Target (response regulator transcription factor from *Amaricoccus*): MNTRISNTSDCVLMDASSLAEQDAPLVLILEPRPLLRQLLQGFIASSAQMRVVSAPSIKEWLRSGLDMEPSIILLSIPDGGRLPGSLSELPIAAHDRLASVPIVVHSNDRPGHQVLELLRIGAHGFIPTSVSTEVAVQALRLICAGGTYVPPSCLQSLPYKAQGASDGAGFLTGRQLQVVEAIRQGKPNKIIAYELNMCESTVKVHVRAIMKKLKARNRTEVAYLYSSSLGEADGAVPN
Starting binder (73-residue minibinder): MNLFEVGLMVREILRSRGYENIHVIMVDGAPTIMHIKEDGPELFPLINDEEYIENPEEEAERLADLIDEAIRQ

In silico complex, binder last:
């Protein structure tokens, strides 16, 4: 396979010339550091089997005059850079054909609340530099399939609600699901409070809310009804 | 159709009803609808023990209705 480097306006087109993949997703890599930009481009082109074009910045990409419509923009933010507070503050937003393109951010690890805020303003993923190459490729494929990539650690570090799908009156929140799973394992409220970093009174509030949502009359029924809603219910083995 | 693809259908249904910031993510191998609000995300794991979903449009509509109701509470 021959790699070609196009020298137009500091934009490098690296394309592993594919006869059958003219319609393959096109990744636009925005990475200001030249060596990293070339390495990222080569890696993604070979490992993810995607079309790849790169530029130091969106401004350089727009200046290049290349009339290519990316399927995904991979925006690198070097160490110490601020994550955008709004996608409209990026020059990308001023260009209507690019404004709807999924943006995934690649940067050093960030606090979970910053990552989630990035997603709330419209980004379709955050790939920390700490992930493996396999995870990075899977994240890109997930986004191409229409999903969103969120590092698992970002969900663990924030208070949030998660709900399980069930035949009950509604969905359980994320904290409620954690509490229900602990109840199913036979853990007392004091242990649940310790493990989930909440006070025991908060656990009791969650247990009452869970019982209402599952229509359970007591704690034993919570464990039983939750196991049944998973479809392969065996009674939980006591600890 | 698999449950991830049903999740994409659920997202489109919710978007058609006016919801913004609806995403399909994977949590511990489970497709999950994430609705991101200013005060944090709400996660709605999609759980179905069937390997093949016979009526994906009907299931997507059912799940969208449940999620819609939960969001409005």
């Amino acid at each position: 396979m021959n790699t070609r480097i196009s020298n137009t306006s500091d934009c490098v087109l690296m394309d592993a010339s594919s006869l059958a993949e003219q319609d393959a997703p096109l990744v636009l890599i925005l990475e200001p550091r030249p060596l990293l930009r070339q390495l990222l481009q080569g890696f993604i082109a070979s490992s993810a089997q995607m079309r790849v074009v790169s530029a130091p910045s969106i401004k350089e990409w727009l200046r290049s005059g290349l009339d290519m419509e990316p399927s995904i923009i991979l925006l690198s933010i070097p160490d110490g850079g601020r994550l955008p507070g709004s996608l409209s503050e990026l020059p990308i937003a001023a260009h209507d054909r690019l404004a709807s393109v999924p943006i995934v951010v690649h940067s050093n690890d960030r606090p979970g609340h910053q990552v989630l805020e990035l997603l709330r303003i419209g980004a379709h993923g955050f790939i920390p530099t700490s992930v493996s190459t396999e995870v990075a490729v899977q994240a890109l494929r997930l986004i191409c399939a229409g999903g969103t990539y969120v590092p698992p650690s970002c969900l663990q570090s924030l208070p949030y609600k998660a709900q399980g799908a069930s035949d009950g009156a509604g969905f359980l929140t994320g904290r409620q699901l954690q509490v229900v799973e602990a109840i199913r394992q036979g853990k007392p409220n004091k242990i649940i409070a310790y493990e989930l970093n909440m006070c025991e009174s908060t656990v009791k509030v969650h247990v009452r809310a869970i019982m209402k949502k599952l229509k359970a009359r007591n704690r034993t029924e919570v464990a039983y009804l939750y196991s049944s809603s998973l479809g392969e219910a065996d009674g939980a083995v006591p600890n | 159709m698999n449950l991830f693809e049903v999740g994409l259908m659920v997202r489109e249904i919710l978007r058609s009803r006016g919801y913004e910031n609806i995403h399909v993510i994977m949590v511990d191998g489970a497709p999950t609808i994430m609705h991101i609000k200013e005060d944090g995300p709400e996660l709605f794991p999609l759980i179905n023990d069937e390997e093949y979903i016979e009526n994906p449009e009907e299931e997507a509509e059912r799940l969208a209705d449940l999620i819609d109701e939960a969001i409005r509470q």

The complexes discussed here were built by a model and the binding effects predicted by scoring those interfaces; nothing was measured.

The site on the target was largely greasy, with a polar rim. Leu116, Leu119, Leu142, Ala145, Leu155 and Phe171 supplied nonpolar surface, Gly146, Gly147 and Thr148 formed a tight loop, and Arg120 and Lys161 brought positive charge. The binder met it with helix 1 (Phe4, Leu8, Arg11), strand 1 (His23 to Met26), strand 2 (Ile36), strand 3 (Pro41 to Phe44) and helix 2 (Leu66, Ile67). Each round below tested one swap on the baseline, meaning the best design up to that point.

### Round 1: I36V

Ile36, on the binder's strand 2, packed against target Leu119 and Arg120. The swap to valine trimmed the side chain by one carbon. Against the target, the I36V variant was predicted to perform on par with the baseline, which stayed as it was. Val36 kept Arg120 but lost Leu119, and the modelled pose shifted. Valine is still branched and nonpolar, which probably explains the tolerance.

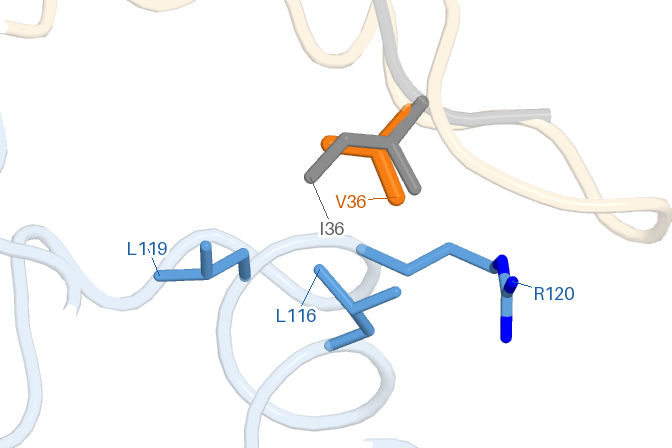
I36V in close-up, with the old side chain in gray, the new one in orange and target Leu116, Leu119 and Arg120 in blue. Only one of the repeated predictions is pictured each time, with dashes for its possible hydrogen bonds; the text follows the consensus of the predictions, so the two can differ.

### Round 2: F4L

Phe4 sat on helix 1 and packed on target Leu142, Ala145 and Gly147. Leucine kept the position nonpolar but gave up the aromatic ring. F4L was predicted to be neutral for binding, so Phe4 stayed. Leu4 held on to Leu142 only, and the binder's Glu42 lost its packing on Lys161. The contacts thinned without a predicted cost, and they don't show why.

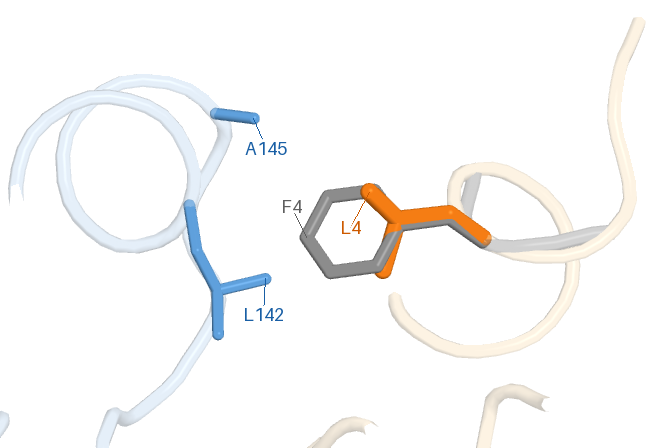
F4L in close-up, with target Leu142 and Ala145.

### Round 3: I25L

Ile25, on strand 1, packed on target Thr148 and Leu155. Leucine has the same number of carbons, branched one position further out. The model suggested that I25L left affinity for the target higher than before, and Leu25 joined the baseline. Residue 25 touched the same two target residues as before. The new contacts came in strand 3: Leu43 packed on Leu158 and paired backbone to backbone with Pro159, while Phe44 packed on Lys161. The gain may therefore have come from the shifted pose as much as from the new side chain.

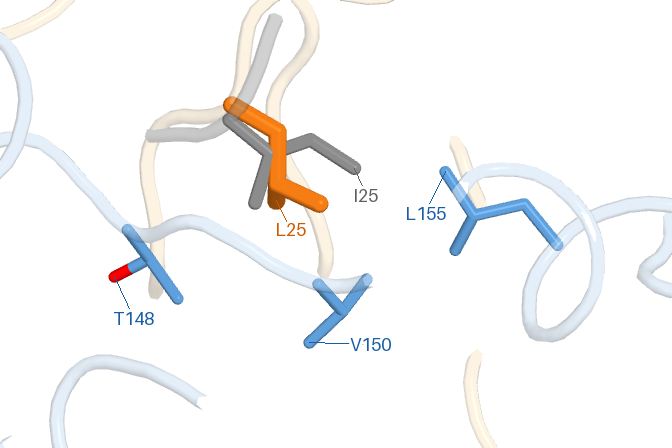
I25L in close-up, with target Thr148, Val150 and Leu155.

### Round 4: E50L

Glu50 lay in a loop at the edge of the binder and only grazed target His206. The swap replaced its charge with a nonpolar side chain. Against the target, the E50L variant was predicted to perform on par with the baseline, which was kept. Leu50 found no lasting partner, although the binder's Asn21 now packed on Arg120. A residue this far out probably had little to lose or gain.

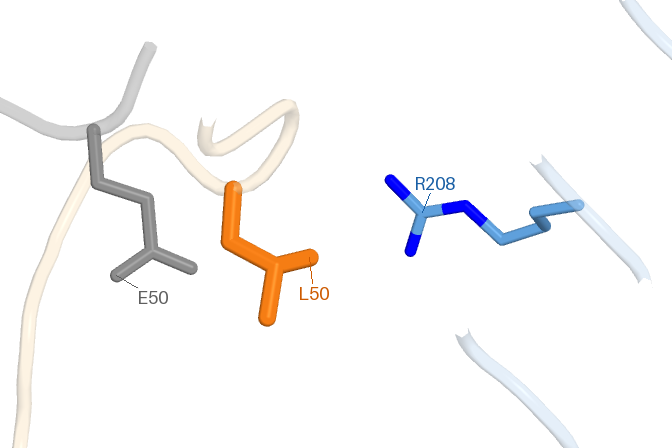
E50L in close-up, with target Arg208.

### Round 5: L8F

Leu8, on helix 1, packed on target Gly146. Phenylalanine put a larger, aromatic side chain against the same glycine loop. L8F was predicted to be strongly unfavorable for binding, and Leu8 was retained. Phe8 itself touched more of the target, reaching Ala145, Gly146 and Gly147. In exchange, Phe4 lost Ala145 and Gly147, and Met26 lost Leu142. The likely reason is crowding: the bigger ring took space that its neighbor had been using.

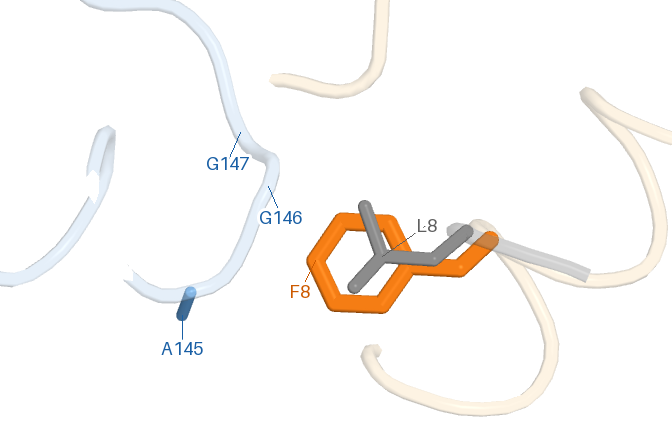
L8F in close-up, with target Ala145, Gly146 and Gly147.

### Round 6: E50D

This swap returned to loop residue Glu50, with its glancing touch on target His206, and shortened the side chain while keeping the negative charge. The model suggested that E50D left affinity for the target where it was, and the baseline did not change. Asp50 made no steady contact. Like E50L, it fits a position that sits outside the working interface.

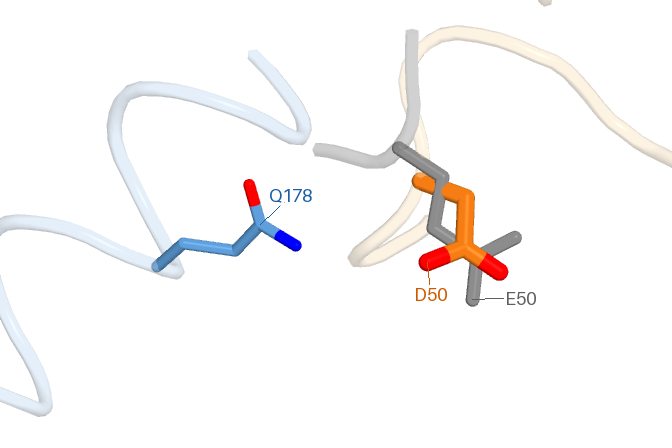
E50D in close-up, with target Gln178.

### Round 7: F4L

The swap from Round 2 was tried again, now with Leu25 in the baseline. Phe4 still packed on target Leu142, Ala145 and Gly147. Against the target, the F4L variant was this time predicted to perform worse than the baseline, so Phe4 stayed. Leu4 again kept only Leu142. Asn21 gained packing on Arg120 and His23 on Leu119, but these did not make up the difference. Leucine's smaller nonpolar surface may be the cause, though the earlier neutral result shows that the penalty depended on the surrounding design.

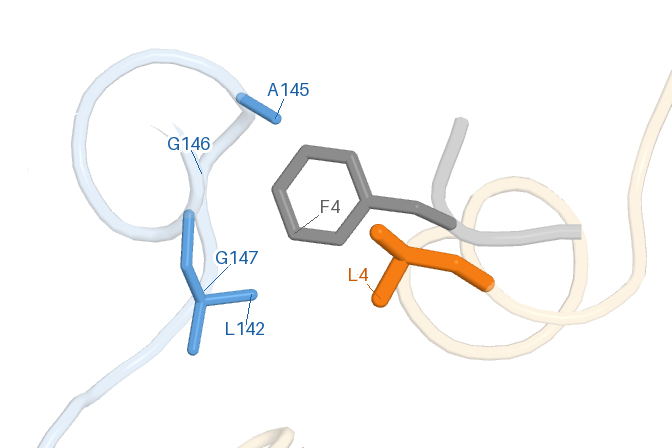
F4L in the Leu25 background, with target Leu142, Ala145, Gly146 and Gly147.

### Round 8: D49Q

Asp49, the loop neighbor of Glu50, only brushed target Ala209. Glutamine removed its negative charge and lengthened the side chain. D49Q was predicted to be neutral for binding, and Asp49 was kept. Gln49 had no steady partner on the target, so the lost charge probably had nothing nearby to matter to.

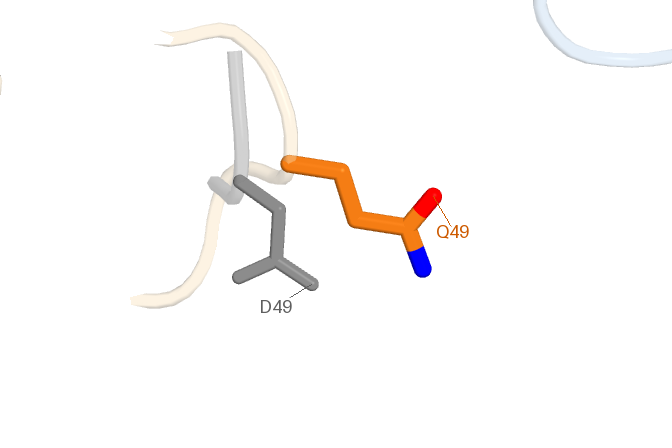
D49Q in close-up, with no target residue close enough to be drawn.

### Round 9: F44Y

Phe44, on strand 3, packed on target Lys161 in the current baseline. Tyrosine kept the ring and added a hydroxyl. The model suggested that F44Y left affinity for the target where it was, so Phe44 remained. The pose shifted and Tyr44 lost its steady contact with the target. Why that loss carried no predicted cost is not clear from the contacts.

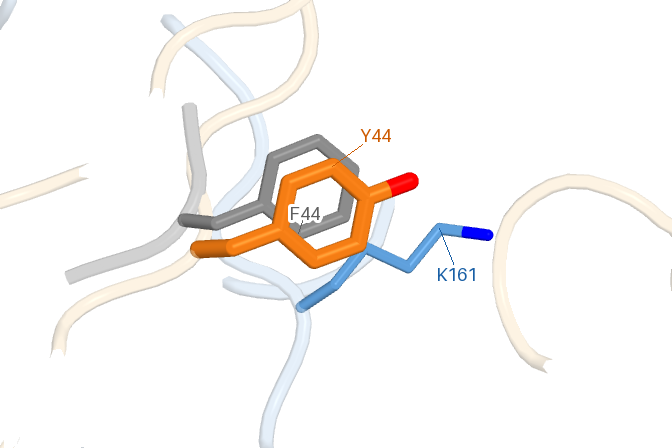
F44Y in close-up, with target Lys161.

### Round 10: P41A

Pro41, also on strand 3, packed on target Leu158. Alanine replaced the ring with a single methyl group. Against the target, the P41A variant was predicted to perform better than the baseline, and Ala41 was carried forward beside Leu25. Ala41 packed on both Leu116 and Leu158. The pose shifted, bringing Leu66 onto Gly168 and giving Gln73 a hydrogen bond to Lys213, while Met26 lost Leu142. A small nonpolar side chain probably sat more easily between the two target leucines.

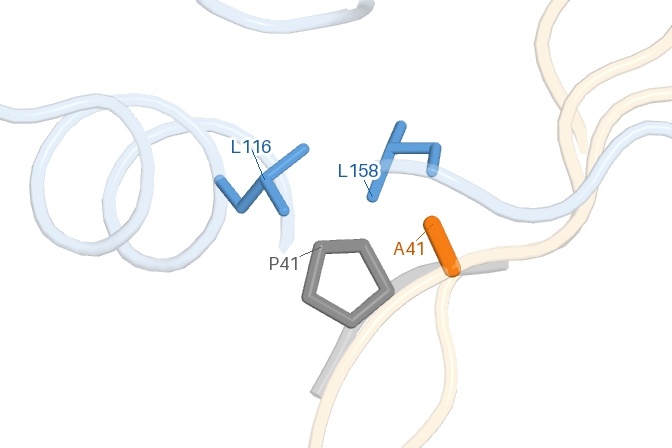
P41A in close-up, with target Leu116 and Leu158.

### Round 11: E42D

Glu42, on strand 3, formed a salt bridge with target Lys161. Aspartate carries the same charge on a shorter side chain. E42D was predicted to be neutral for binding, leaving Glu42 in place. Asp42 kept the salt bridge and also packed on Lys161. The backbone of Pro45 gained a hydrogen bond to Gln163, but Phe44 and Leu66 both came off Phe171. Keeping the negative charge opposite the lysine is the plausible reason that the swap was tolerated.

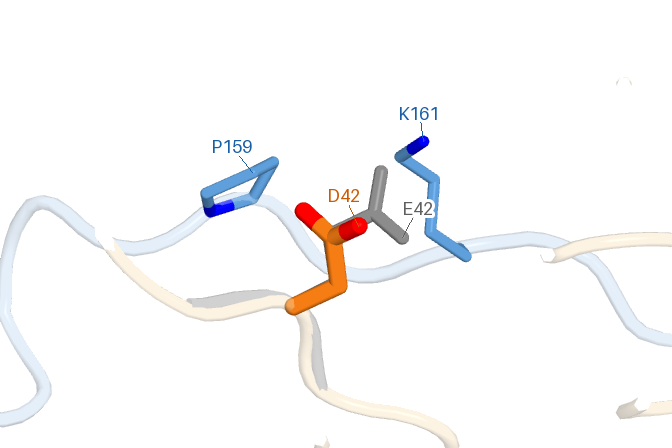
E42D in close-up, with target Pro159 and Lys161.

### Round 12: F4E

Phe4 came up once more, still packed on target Leu142, Ala145 and Gly147. Here the swap put a charged side chain in place of a nonpolar one. The model suggested that F4E left affinity for the target much lower than before, and Phe4 was kept. Glu4 merely skimmed Leu142. Placing a negative charge against a greasy patch, with no positive partner in contact, is the likely reason.

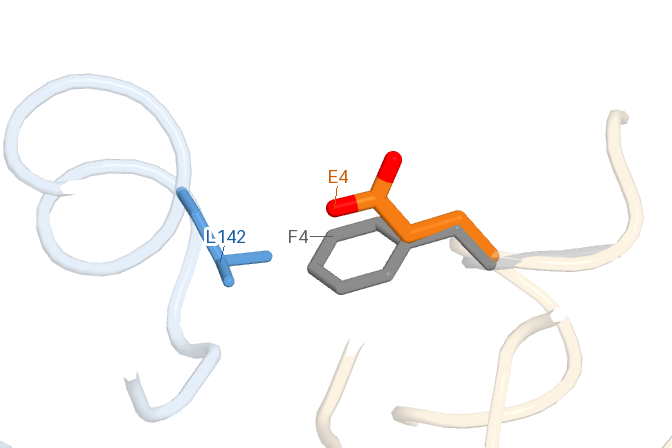
F4E in close-up, with target Leu142.

### Round 13: P45I

Pro45, near the end of strand 3, packed on target Tyr160. Isoleucine is also nonpolar, but it frees the backbone to hydrogen-bond. Against the target, the P45I variant was predicted to perform worse than the baseline, so Pro45 stayed. Ile45 still packed on Tyr160 and added backbone pairing with Lys161 and Gln163, and Ile47 paired with Gln163 and Ala165. Phe44 and Leu66 left Phe171, but the neutral E42D had shown the same losses. The contacts therefore leave the drop unexplained.

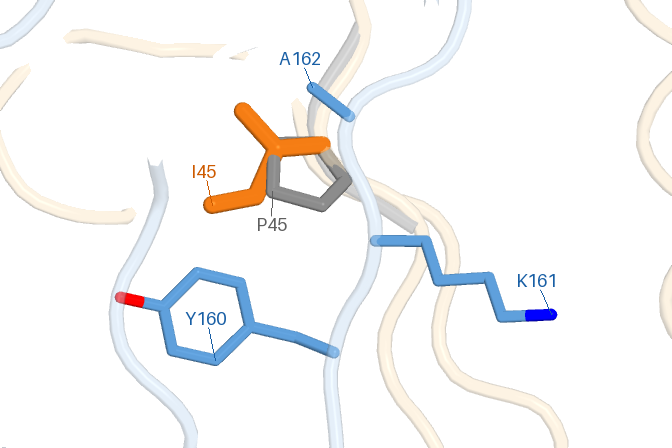
P45I in close-up, with target Tyr160, Lys161 and Ala162.

### Round 14: G40W

Gly40, at the start of strand 3, had no steady contact with the target. Tryptophan put the largest natural side chain there. G40W was predicted to be unfavorable for binding, and Gly40 was kept. Trp40 packed on Pro159, Tyr160 and Lys161, yet Ala41 lost Leu158, Leu43 lost Leu155 and Met34 lost Leu116. Its bulk probably displaced neighbors that had already been well placed.

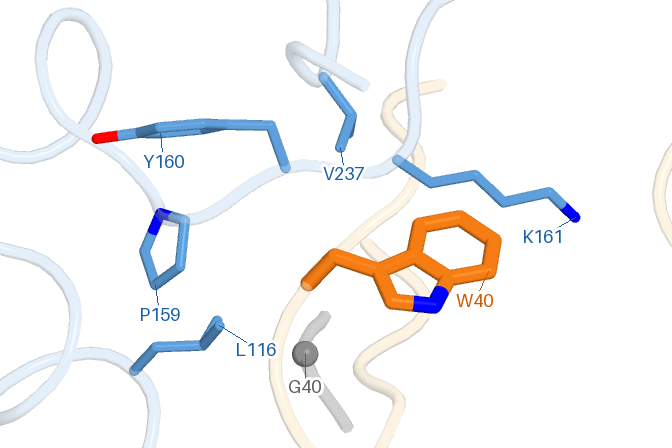
G40W in close-up, with target Leu116, Pro159, Tyr160, Lys161 and Val237.

### Round 15: K37R

Lys37, on strand 2, lightly touched target Arg120. Arginine kept the positive charge. The model suggested that K37R left affinity for the target where it was, and the baseline held. Arg37 made the same light touch, while Glu38 gained packing on Arg120 and Glu42 on Pro159. With charge and contact both preserved, little change would be expected.

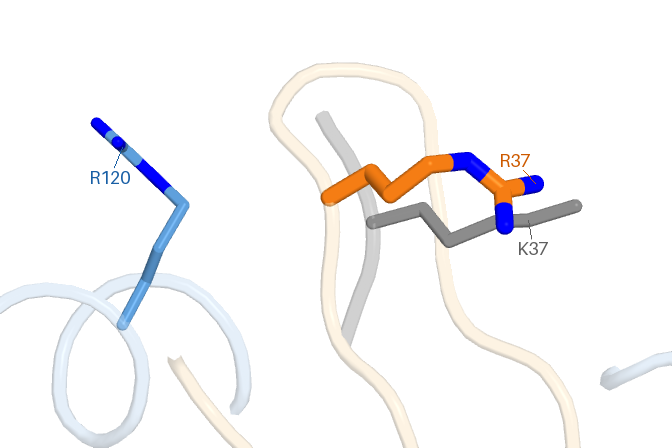
K37R in close-up, with target Arg120.

### Round 16: F44M

Phe44 now packed on target Lys161 and Phe171. Methionine offered a flexible nonpolar chain instead of a ring. Against the target, the F44M variant was predicted to perform on par with the baseline, so Phe44 remained. Met44 kept Lys161 and exchanged Phe171 for Gln163, while Leu66 and Ile67 both lost Phe171. With F44Y also neutral, this position did not seem to depend on one exact side chain.

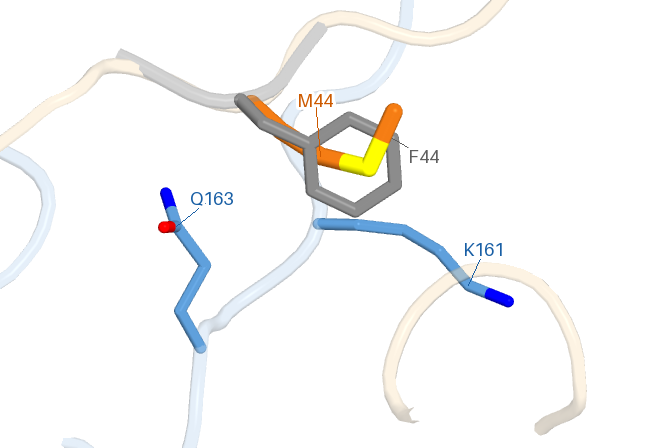
F44M in close-up, with target Lys161 and Gln163.

### Round 17: I36A

Ile36 packed on target Leu119 and Arg120, as it had at the outset. Alanine cut the side chain back to a methyl group, further than valine had. I36A was predicted to be unfavorable for binding, and Ile36 was retained. Ala36 kept only Arg120. His23 and Met34 moved onto Leu119, but Phe44 and Leu66 lost Phe171. Too little nonpolar surface at residue 36 is the probable reason, since valine had been tolerated in the earlier baseline.

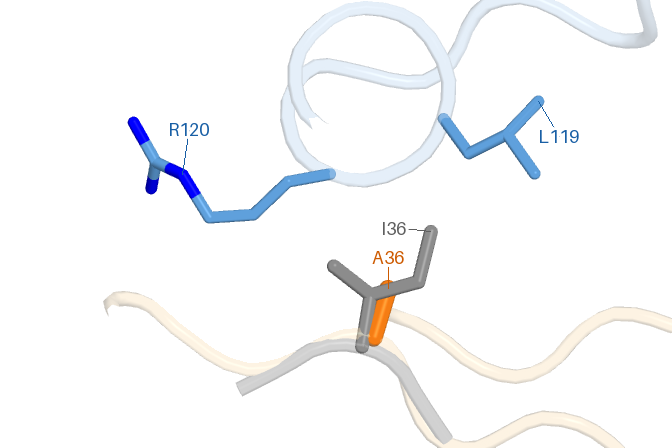
I36A in close-up, with target Leu119 and Arg120.

### Round 18: A41F

Ala41 packed on target Leu116 and Leu158. Phenylalanine made this small side chain large and aromatic. The model suggested that A41F left affinity for the target lower than before, so Ala41 stayed. Phe41 reached Leu116, Leu155, Leu158 and Tyr160, but Glu42 lost its salt bridge with Lys161, Leu43 lost Leu155 and Met34 lost Leu116. The larger side chain probably gained its contacts at its neighbors' expense.

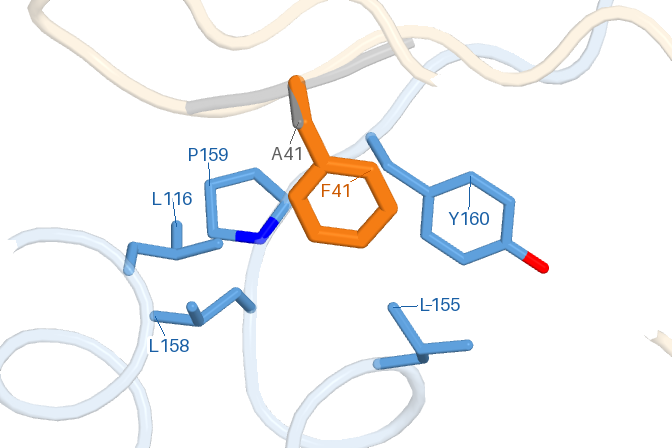
A41F in close-up, with target Leu116, Leu155, Leu158, Pro159 and Tyr160.

### Where the design ended

The best design overall was the starting binder with I25L + P41A, predicted to bind better than the original.

Final binder: MNLFEVGLMVREILRSRGYENIHVLMVDGAPTIMHIKEDGAELFPLINDEEYIENPEEEAERLADLIDEAIRQ

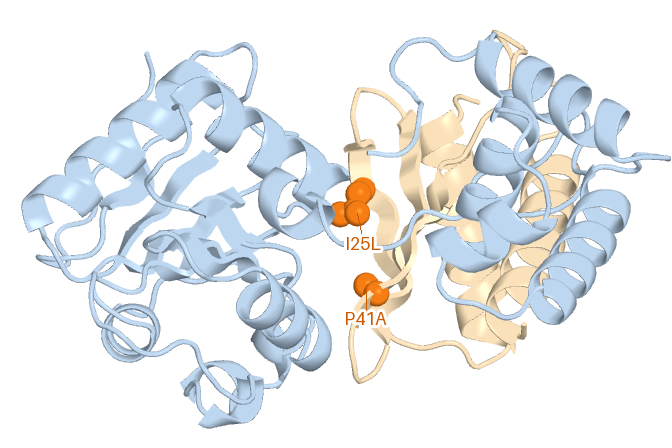
The whole final complex, with the target in pale blue, the binder in pale orange and the side chains changed from the start, Leu25 and Ala41, as orange spheres.

### What this target wants from a binder

The predictions favor a nonpolar face whose side chains are sized to fit. Residue 4 should be phenylalanine against target Leu142, Ala145 and Gly147: leucine was neutral or worse depending on the background, and glutamate was much worse. Residue 8 should stay leucine, because phenylalanine crowded the glycine loop. Leucine was preferred to isoleucine at residue 25, beside Thr148 and Leu155. Residue 36 needs a branched nonpolar side chain near Leu119 and Arg120, with alanine too small.

Strand 3 rewards restraint. Alanine at residue 41 did better than both proline and phenylalanine, glycine at 40 better than tryptophan, and proline at 45 better than isoleucine. Residue 42 should carry a negative charge for Lys161, and either acid served. Residue 44 accepted phenylalanine, tyrosine or methionine. The loop at 49 and 50 had little influence, and residue 37 took either positive side chain tried.

Arg11, His23, Val24, Leu43 and Leu66 also made contacts in the final model, but they were never varied, so their importance remains untested. The main thing to avoid is judging a swap by its own contacts alone: L8F, G40W and A41F all touched more of the target, pulled neighbors away from it, and were predicted to bind worse.